The target was the flagellar protein FliT from Clostridium, possibly just one domain of it.

Target sequence: MIDFRIEALNIQKEFIILIDKEDFTGIEELIKKRKEFYISYSEHNSKELKEFLNSKEYRDSEIKVNLAFNLLKENVKNEIDRLKASRNASRQYQNNIAHRNGFINKKI

Starting minibinder: MSFFFDDDFGFSPEEKRRYRRDAIEILESMPDRADRELAEFIKENPGELSALRLLAIIRRFLRQ

Predicted structure:
């Protein structure tokens, strides 16, 4: 008999490792594996699955995964914001030149 | 569980729209024709790429 809770928590630990490495392909594969794992288990043990997912142990693991994922999102957002600020200044300069020359007044 | 069972992996619709826009803008600015063609694919196929995949595209070009 496989201990569903141990395997589920190991998957959560794997998410944190992959998120820290920014291994997006690995994250996509792990999401698929996790979905198949939970579907397979729920066919026979839906009550036990529901109880485990509401447990403190599982909720604590999900908080950790969410924190890791949100940190990645914030880092990317900050880098995009810096890029946009640089491109916005450059775009204003390019638009002023192009507008004066009549190159750019249409948007498709 | 619900965080990772969604098609968009816990991303909000707002986050996905933002990533889609950012990915297109970045790819259109690239000198490589393949990158600009990917931008056109994303424009013409809304919803084809997940939010996670859009984030991965953005992150590829943010790495130095």
């Amino acid at each position: 008999m496989i201990d569903f809770r141990i395997e589920a928590l190991n998957i959560q630990k794997e998410f944190i490792i992959l998120i820290d490495k920014e291994d997006f392909t690995g994250i996509e594969e792990l999401i698929k594996k996790r979905k198949e794992f939970y579907i397979s288990y729920s066919e026979h043990n839906s009550k036990e699955l529901k109880e485990f997912l509401n447990s403190k142990e599982y909720r604590d693991s999900e908080i950790k995964v969410n924190l890791a994922f949100n940190l990645l999102k914030e880092n990317v957002k900050n880098e995009i914001d810096r890029l946009k600020a640089s491109r916005n200044a450059s775009r204003q300069y390019q638009n002023n030149i192009a507008h004066r020359n009549g190159f750019i007044n249409k948007k498709i | 569980m619900s965080f990772f069972f969604d098609d968009d992996f816990g991303f909000s619709p707002e986050e996905k729209r933002r990533y889609r826009r950012d990915a297109i803008e970045i790819l259109e600015s690239m000198p490589d024709r393949a990158d600009r063609e990917l931008a056109e694919f994303i424009k013409e196929n809304p919803g084809e790429l997940s939010a996670l995949r859009l984030l991965a595209i953005i992150r590829r070009f943010l790495r130095q």

Every structure here was computed rather than measured, and every conclusion about binding rests on those predictions.

## Round 1: F4W

We began in the binder's N-terminal loop with F4W. The phenylalanine had rested against the target's R34. The predicted effect on binding was essentially null. Tryptophan kept that contact, reached the target's V65 and hydrogen-bonded to its E62, yet these additions brought no clear benefit. The starting design remained the running best.

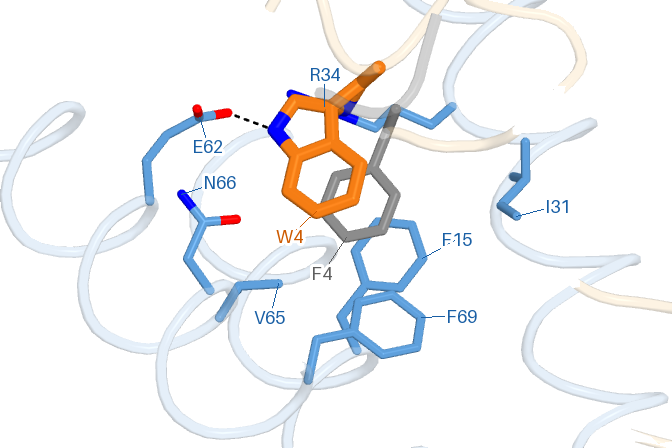
F4W near R34, E62 and V65, with the old side chain gray, the new one orange and target residues blue. Each close-up shows one of several predicted models, with close polar atoms joined by dashes; the discussion ignores those that don't recur across predictions.

## Round 2: D7L, Y19Q, R59H, L62R

Loop residue D7 and helix 1 residue Y19 had only brushed the target's K35 and K73, respectively. In helix 3, R59 had lain against the target's F24 and V76 and formed salt bridges with its E22 and E79, while L62 also touched E79.

Relative to the running best, this set was predicted to strongly disfavor complex formation, and it was dropped. No reliable pose emerged. R59H was a natural suspect, since histidine is shorter and mostly uncharged, but it was never tested alone.

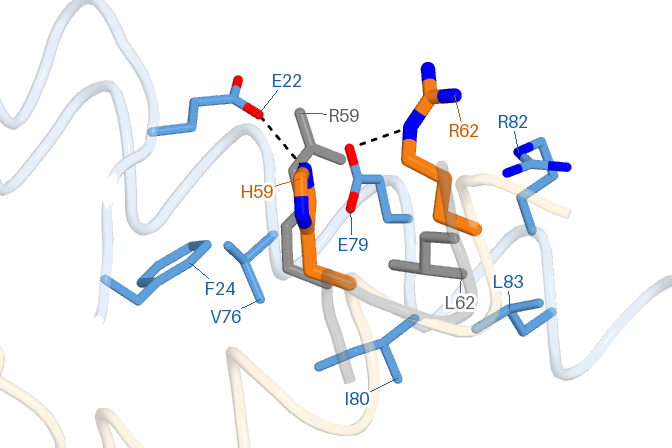
R59H and L62R beside the target's E22, F24, V76 and E79.

## Round 3: G10P, I58A

G10, in the loop, had grazed the target's K73, and I58, in helix 3, had leaned on its I80. Predicted binding after these mutations was reduced, so neither was kept. Proline met the target's F69 and made a backbone hydrogen bond to K73, but the binder's F11 lost F69, and alanine hardly reached I80. A stiffened loop or the smaller side chain could have been responsible.

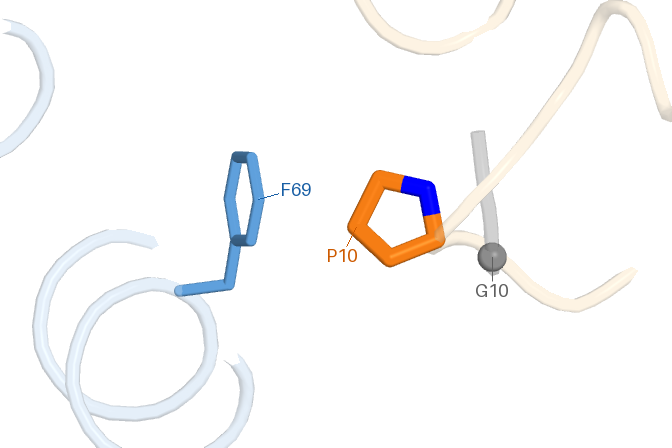
G10P next to the target's F69.

## Round 4: M1Q, I58L

M1, at the binder's tip, had no lasting contact, while I58 sat against the target's I80. The computed effect on binding was negligible, and the running best stood. Glutamine found no partner, and leucine touched the target's V76 as well as I80. The pose shifted, however, and the binder's R59 lost its salt bridge to E79, so gains and losses may have cancelled.

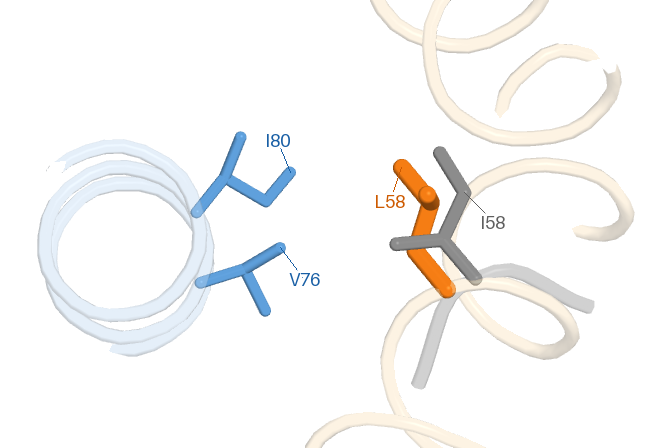
I58L beside the target's V76 and I80.

## Round 5: F3Q, F5L

Back in the loop, F3 had skimmed the target's E62 and N66, and F5 had lain against its K35 and Y38. In the model, the pair seemed to leave complex formation unaffected, and it was not adopted. Neither new residue held a steady contact, which suggested that these two rings had contributed little.

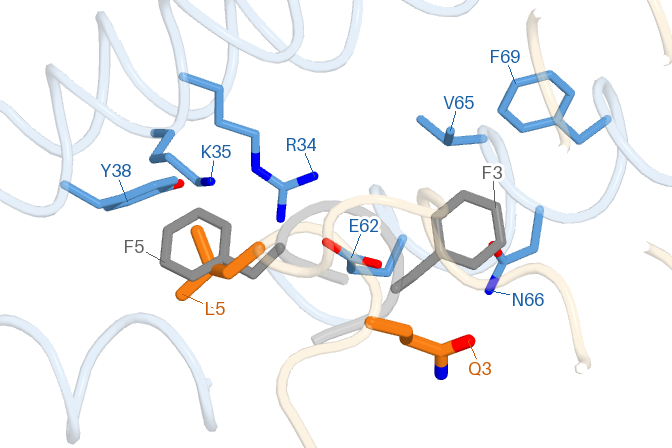
F3Q and F5L near the target's K35, Y38, E62 and N66.

## Round 6: E25W

E25, in helix 1, had made only glancing contact with the target's K84 and R87. Predicted binding after E25W improved, and this became the running best.

Tryptophan settled against the target's L83, K84 and R87, and the binder's neighboring I26 gained contact with I80. Why might a ring beat an acid beside two positive residues? Lysine and arginine have long hydrocarbon stems, and a broad ring can cover those along with a leucine. An exposed charge pair, by contrast, has to compete with water.

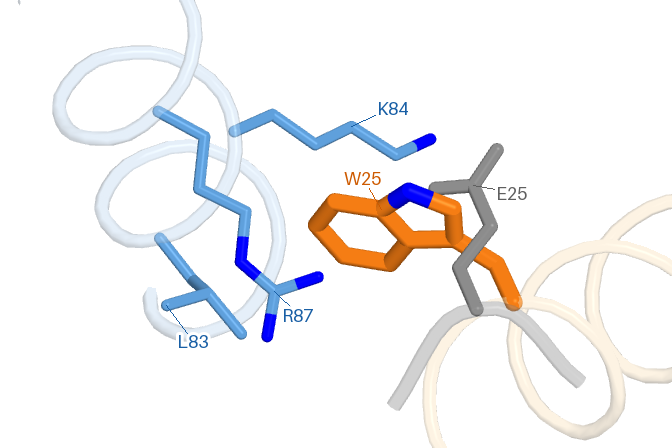
E25W with the target's L83, K84 and R87.

## Round 7: F3D, W25I

Loop residue F3 had only grazed the target's R34 and E62, whereas W25 covered its L83, K84 and R87. The predicted effect was unfavorable, and W25 stayed. Neither replacement kept a steady contact. The binder's I26 also lost I80, and its R21 came near the like-charged K84. Since position 3 had tolerated change before, the likelier cause was that isoleucine, though hydrophobic, lacked tryptophan's reach.

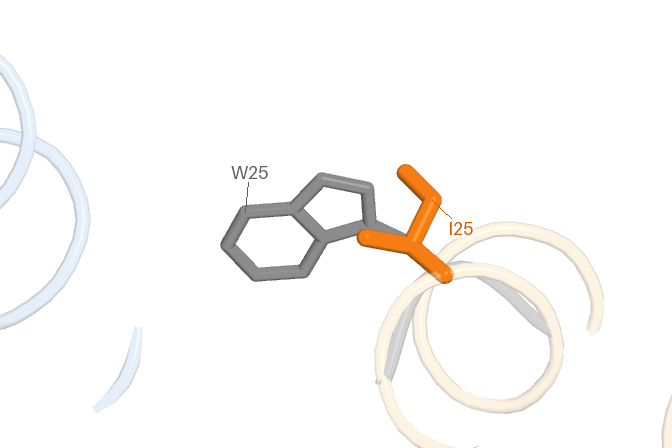
W25I, with the old binder laid onto the new pose and no target residue close enough to be drawn.

## Round 8: R53Y

R53, in helix 3, had formed a salt bridge with the target's E28. Relative to the running best, R53Y seemed to leave predicted complex formation unchanged, so the arginine remained. Tyrosine made no lasting contact, and the salt bridge was apparently dispensable, perhaps because water competed for it.

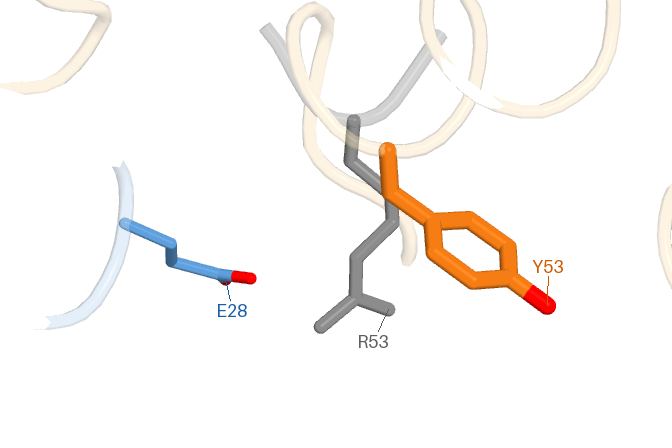
R53Y opposite the target's E28.

## Round 9: Y19F, I26L

Both mutations fell in helix 1, where Y19 had just brushed the target's K73 and I26 touched its I80. Modelled binding improved, and both joined the running best.

Phenylalanine nestled against the target's K73, V76 and K77, while leucine kept I80. Nearby, the binder's E15 gained a salt bridge to K77, and its R18 lay against K77 and hydrogen-bonded to its backbone. Removing a hydroxyl that prefers water may have let the ring sit closer, though leucine, a better helix former than isoleucine, could have shared the credit.

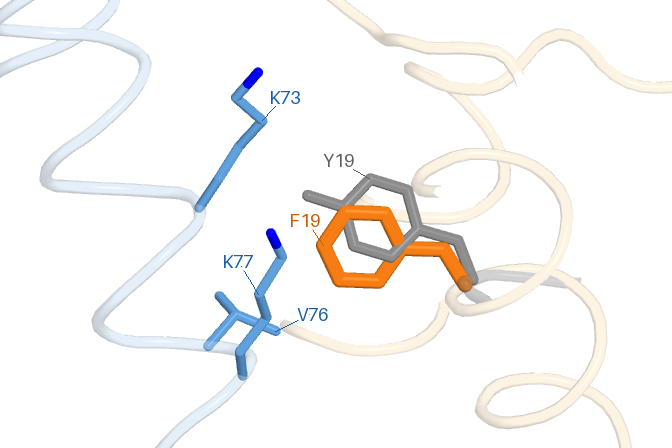
Y19F against the target's K73, V76 and K77.

## Round 10: F9P

F9, in the loop, had touched the target's F15, I31 and F69. The computed effect of F9P was about null, and it was set aside. Proline kept only I31, while the binder's F5 gained the target's I39 and its S29 hydrogen-bonded to R87. Those gains, or a more rigid loop, may have offset the lost ring.

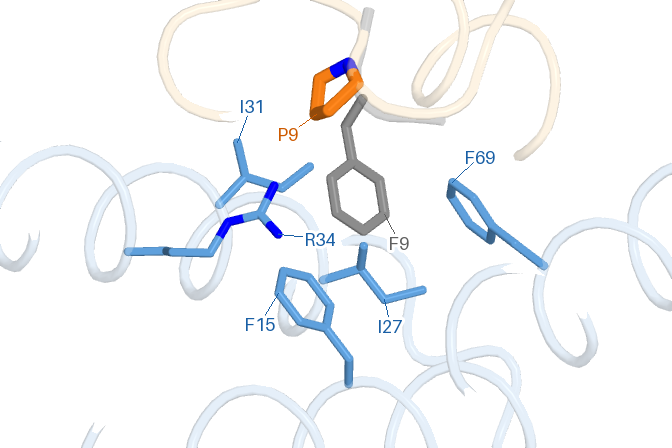
F9P near the target's F15, I31 and F69.

## Round 11: F4L, D22Y, L52K, L55E

Loop residue F4 had touched the target's R34 and E62. D22, in helix 1, had rested on its I80 and paired with K84. In helix 3, L52 had fitted against the target's F24, I27, E28 and F69, and L55 against F24 and V76.

This combination was predicted to strongly disfavor the complex and was discarded. The model could not place the binder with confidence. Putting charges onto a largely hydrophobic patch was probably costly, although no mutation was isolated.

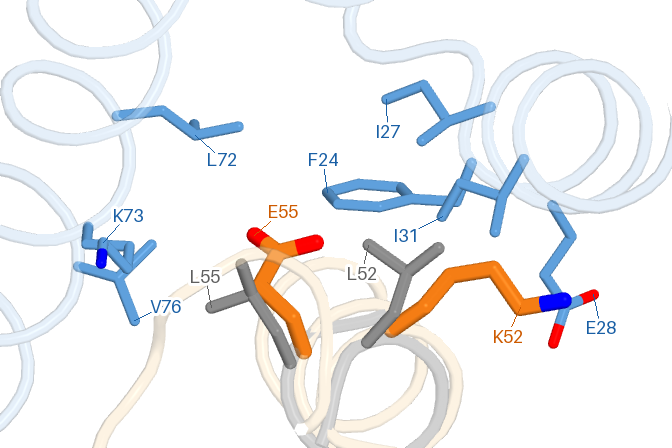
L52K and L55E, with the variant laid onto the earlier pose, near the target's F24, I27, E28 and V76.

## Round 12: F9V, E15T

F9 had lain against the target's F15, I31 and F69, and the binder's E15, in helix 1, had formed salt bridges with K73 and K77. Predicted binding was sharply reduced, so the running best held. Valine retained I31 and F69, but threonine scarcely reached K73. The pose moved, and the binder's R18 lost its hold on K77 and D81. Because position 9 had tolerated proline, removing the acid between the lysines looked the likelier cause.

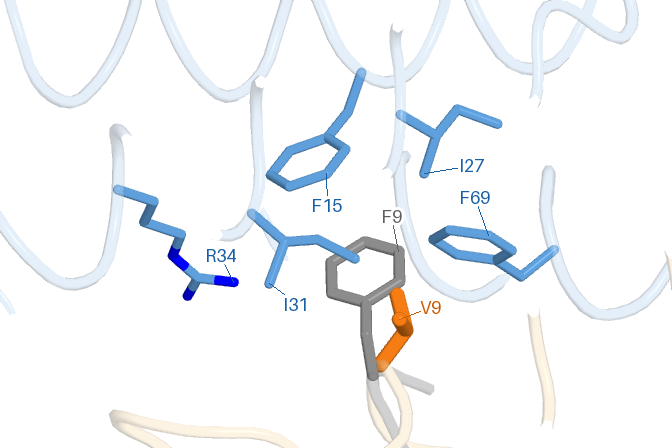
F9V near the target's F15, I31 and F69.

## Round 13: D22L, W25D

In helix 1, D22 had touched the target's I80 and paired with K84, while W25 spanned L83, K84 and R87. The predicted effect was strongly unfavorable, and both were rejected. Leucine kept I80 without the salt bridge, and aspartate only grazed R87. The pose shifted, loosening the binder's E15 from K73 and its R18 from K77. Losing the ring, the charge pair or both could have unseated the helix.

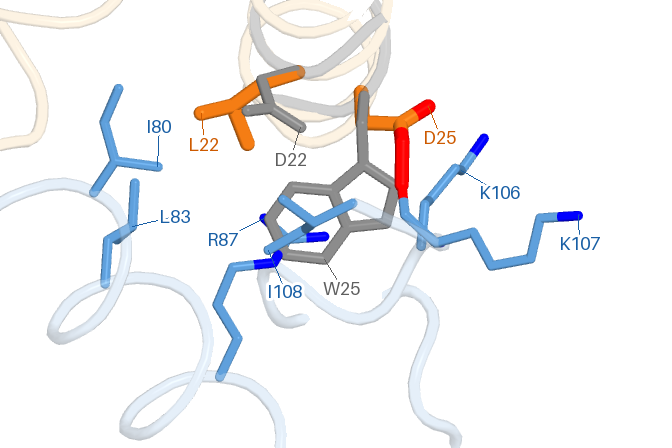
W25D and D22L, with the old binder laid onto the new pose, near the target's I80, L83 and R87.

## Round 14: F19Y, W25E

These mutations restored two starting residues. F19 had contacted the target's K73, V76 and K77, and W25 its L83, K84 and R87. Against the running best, the reversions were computed to strongly disfavor complex formation, and they were dropped. Tyrosine merely brushed K73, and the binder's E15 and R18 lost polar bonds to K77. Glutamate did form a salt bridge with R87, but that apparently could not replace the packing of the two rings.

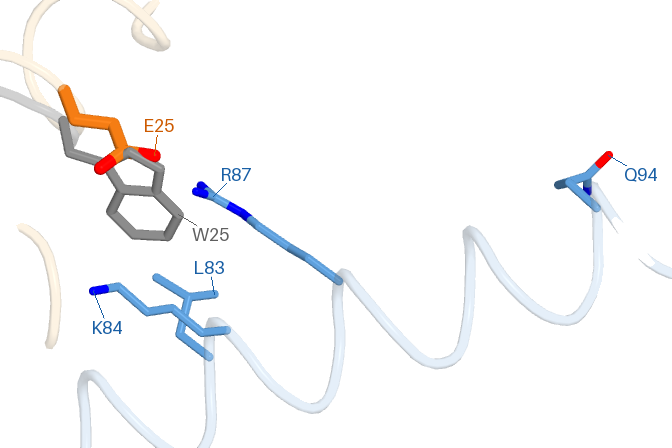
W25E near the target's L83, K84 and R87.

## Round 15: F5V, R63L

Loop residue F5 had touched the target's Y38, and R63, in helix 3, had paired with its E22. Predicted binding was about unchanged, as was the running best. Neither new side chain engaged the target steadily, and the binder's R59 lost V76. R59 still paired with E22, which may have made R63 redundant.

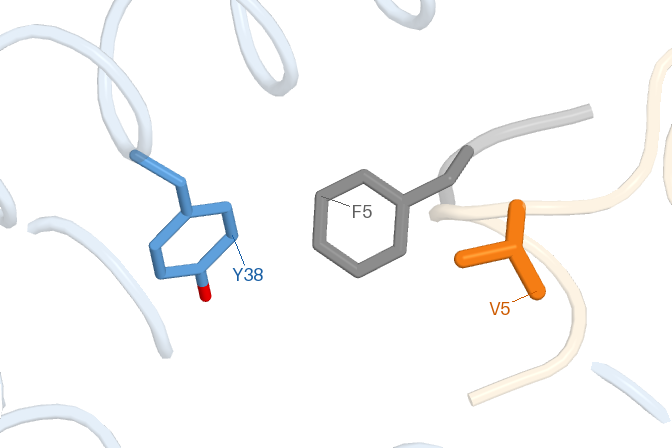
F5V near the target's Y38.

## Round 16: F4L, F11L

In the loop, F4 had rested on the target's R34 and E62, and F11 on its F69 and K73. The modelled effect on binding was unfavorable, so both phenylalanines stayed. L4 moved to the target's Y38, L11 kept the same partners, and the binder's F9 and S29 even gained contacts. The contacts did not explain this outcome, though leucine may offer less surface than a flat ring.

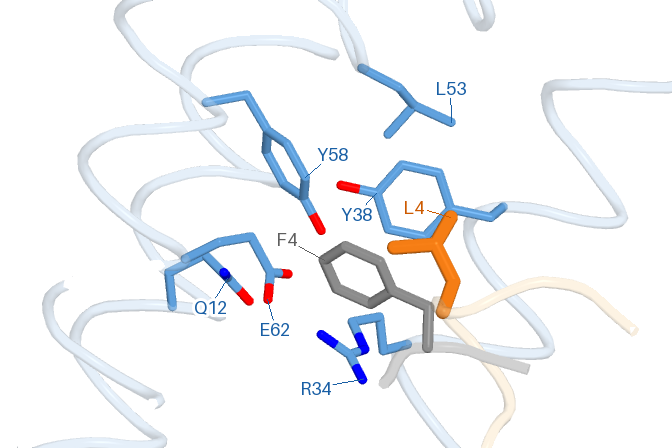
F4L near the target's R34, Y38 and E62.

## Round 17: F3M, F5D, F9P, I58A

In the loop, F3 had no stable partner, F5 touched the target's Y38, and F9 its F15, I31 and F69. In helix 3, I58 had contacted V76 and I80. Together, the mutations were predicted to favor complex formation, and all entered the running best.

Methionine grazed the target's R34, aspartate made no steady contact, and proline kept I31. Alanine hardly reached V76 and I80, but the binder's L62 gained V76. These mostly thinner contacts offered no clear explanation. F9P had been neutral alone and I58A had been part of a losing pair, so the gain could only be credited to the combination.

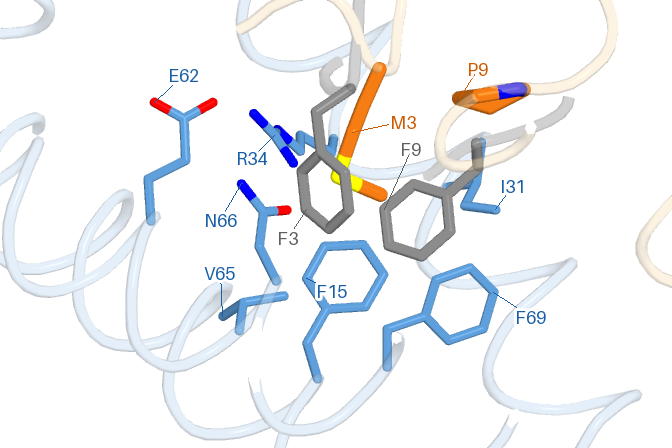
F9P and F3M near the target's F15, I31, R34 and F69.

## Round 18: M1F, F11H, R18E, F19L

In the loop, M1 had no steady partner and F11 lay against the target's F69 and K73. In helix 1, R18 had engaged K77 and D81, though close to the like-charged K84, and F19 had touched K73, V76 and K77.

Predicted binding was reduced, and the set was not kept. F1 brushed the target's E62, histidine kept F11's partners, and E18 formed a salt bridge with K77. But L19 lost steady contact, and the binder's E15 lost its packing against K73 and its bridge to K77. Disrupting that cluster plausibly outweighed the new charge pair.

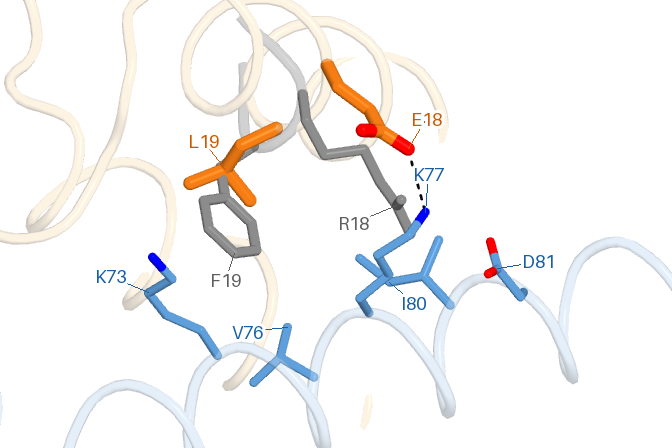
R18E and F19L near the target's K73, V76, K77 and D81.

## The overall best

The round 17 design finished best, carrying F3M, F5D, F9P, Y19F, E25W, I26L and I58A. Its predicted binding was far better than the start's, with a confidently modelled interface.

Final sequence: MSMFDDDDPGFSPEEKRRFRRDAIWLLESMPDRADRELAEFIKENPGELSALRLLAIARRFLRQ

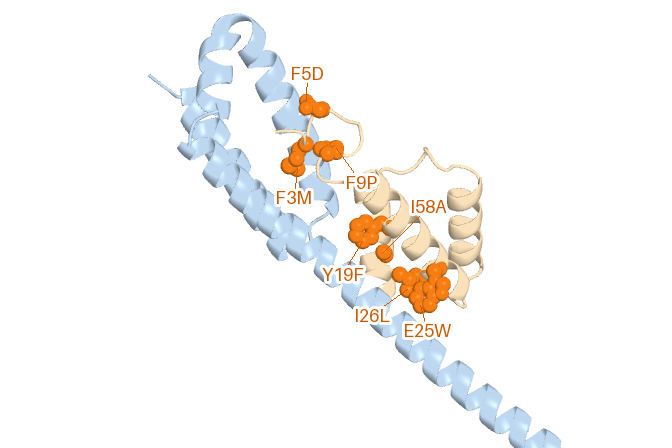
The final complex, with the target pale blue, the binder pale orange and side chains that differ from the start as orange spheres.

So what did this target want? On binder helix 1, the predictions favored rings lying along the stems of its basic residues: tryptophan at 25 against L83, K84 and R87, the one gain traced to a single mutation, and phenylalanine at 19 against K73, V76 and K77. Around them, the favored designs kept E15 between the target's K73 and K77, R18 at K77 and D81, D22 at K84, and a leucine at 26 against I80.

On helix 3, they kept leucines at 52 and 55 against the patch around the target's F24, with R59 bridging its E22 and E79. In the loop, they kept phenylalanines at 4 and 11. The evidence for these residues came largely from grouped mutations, so individual roles remained inferred. Binder positions 3, 5, 53 and 63 looked permissive, and 9 accepted proline.

The predictions argued against smaller or acidic residues at 25, charges at 52 and 55, and removing the charges at 15, 22 or 59. Extra contacts alone did not reliably improve predicted binding.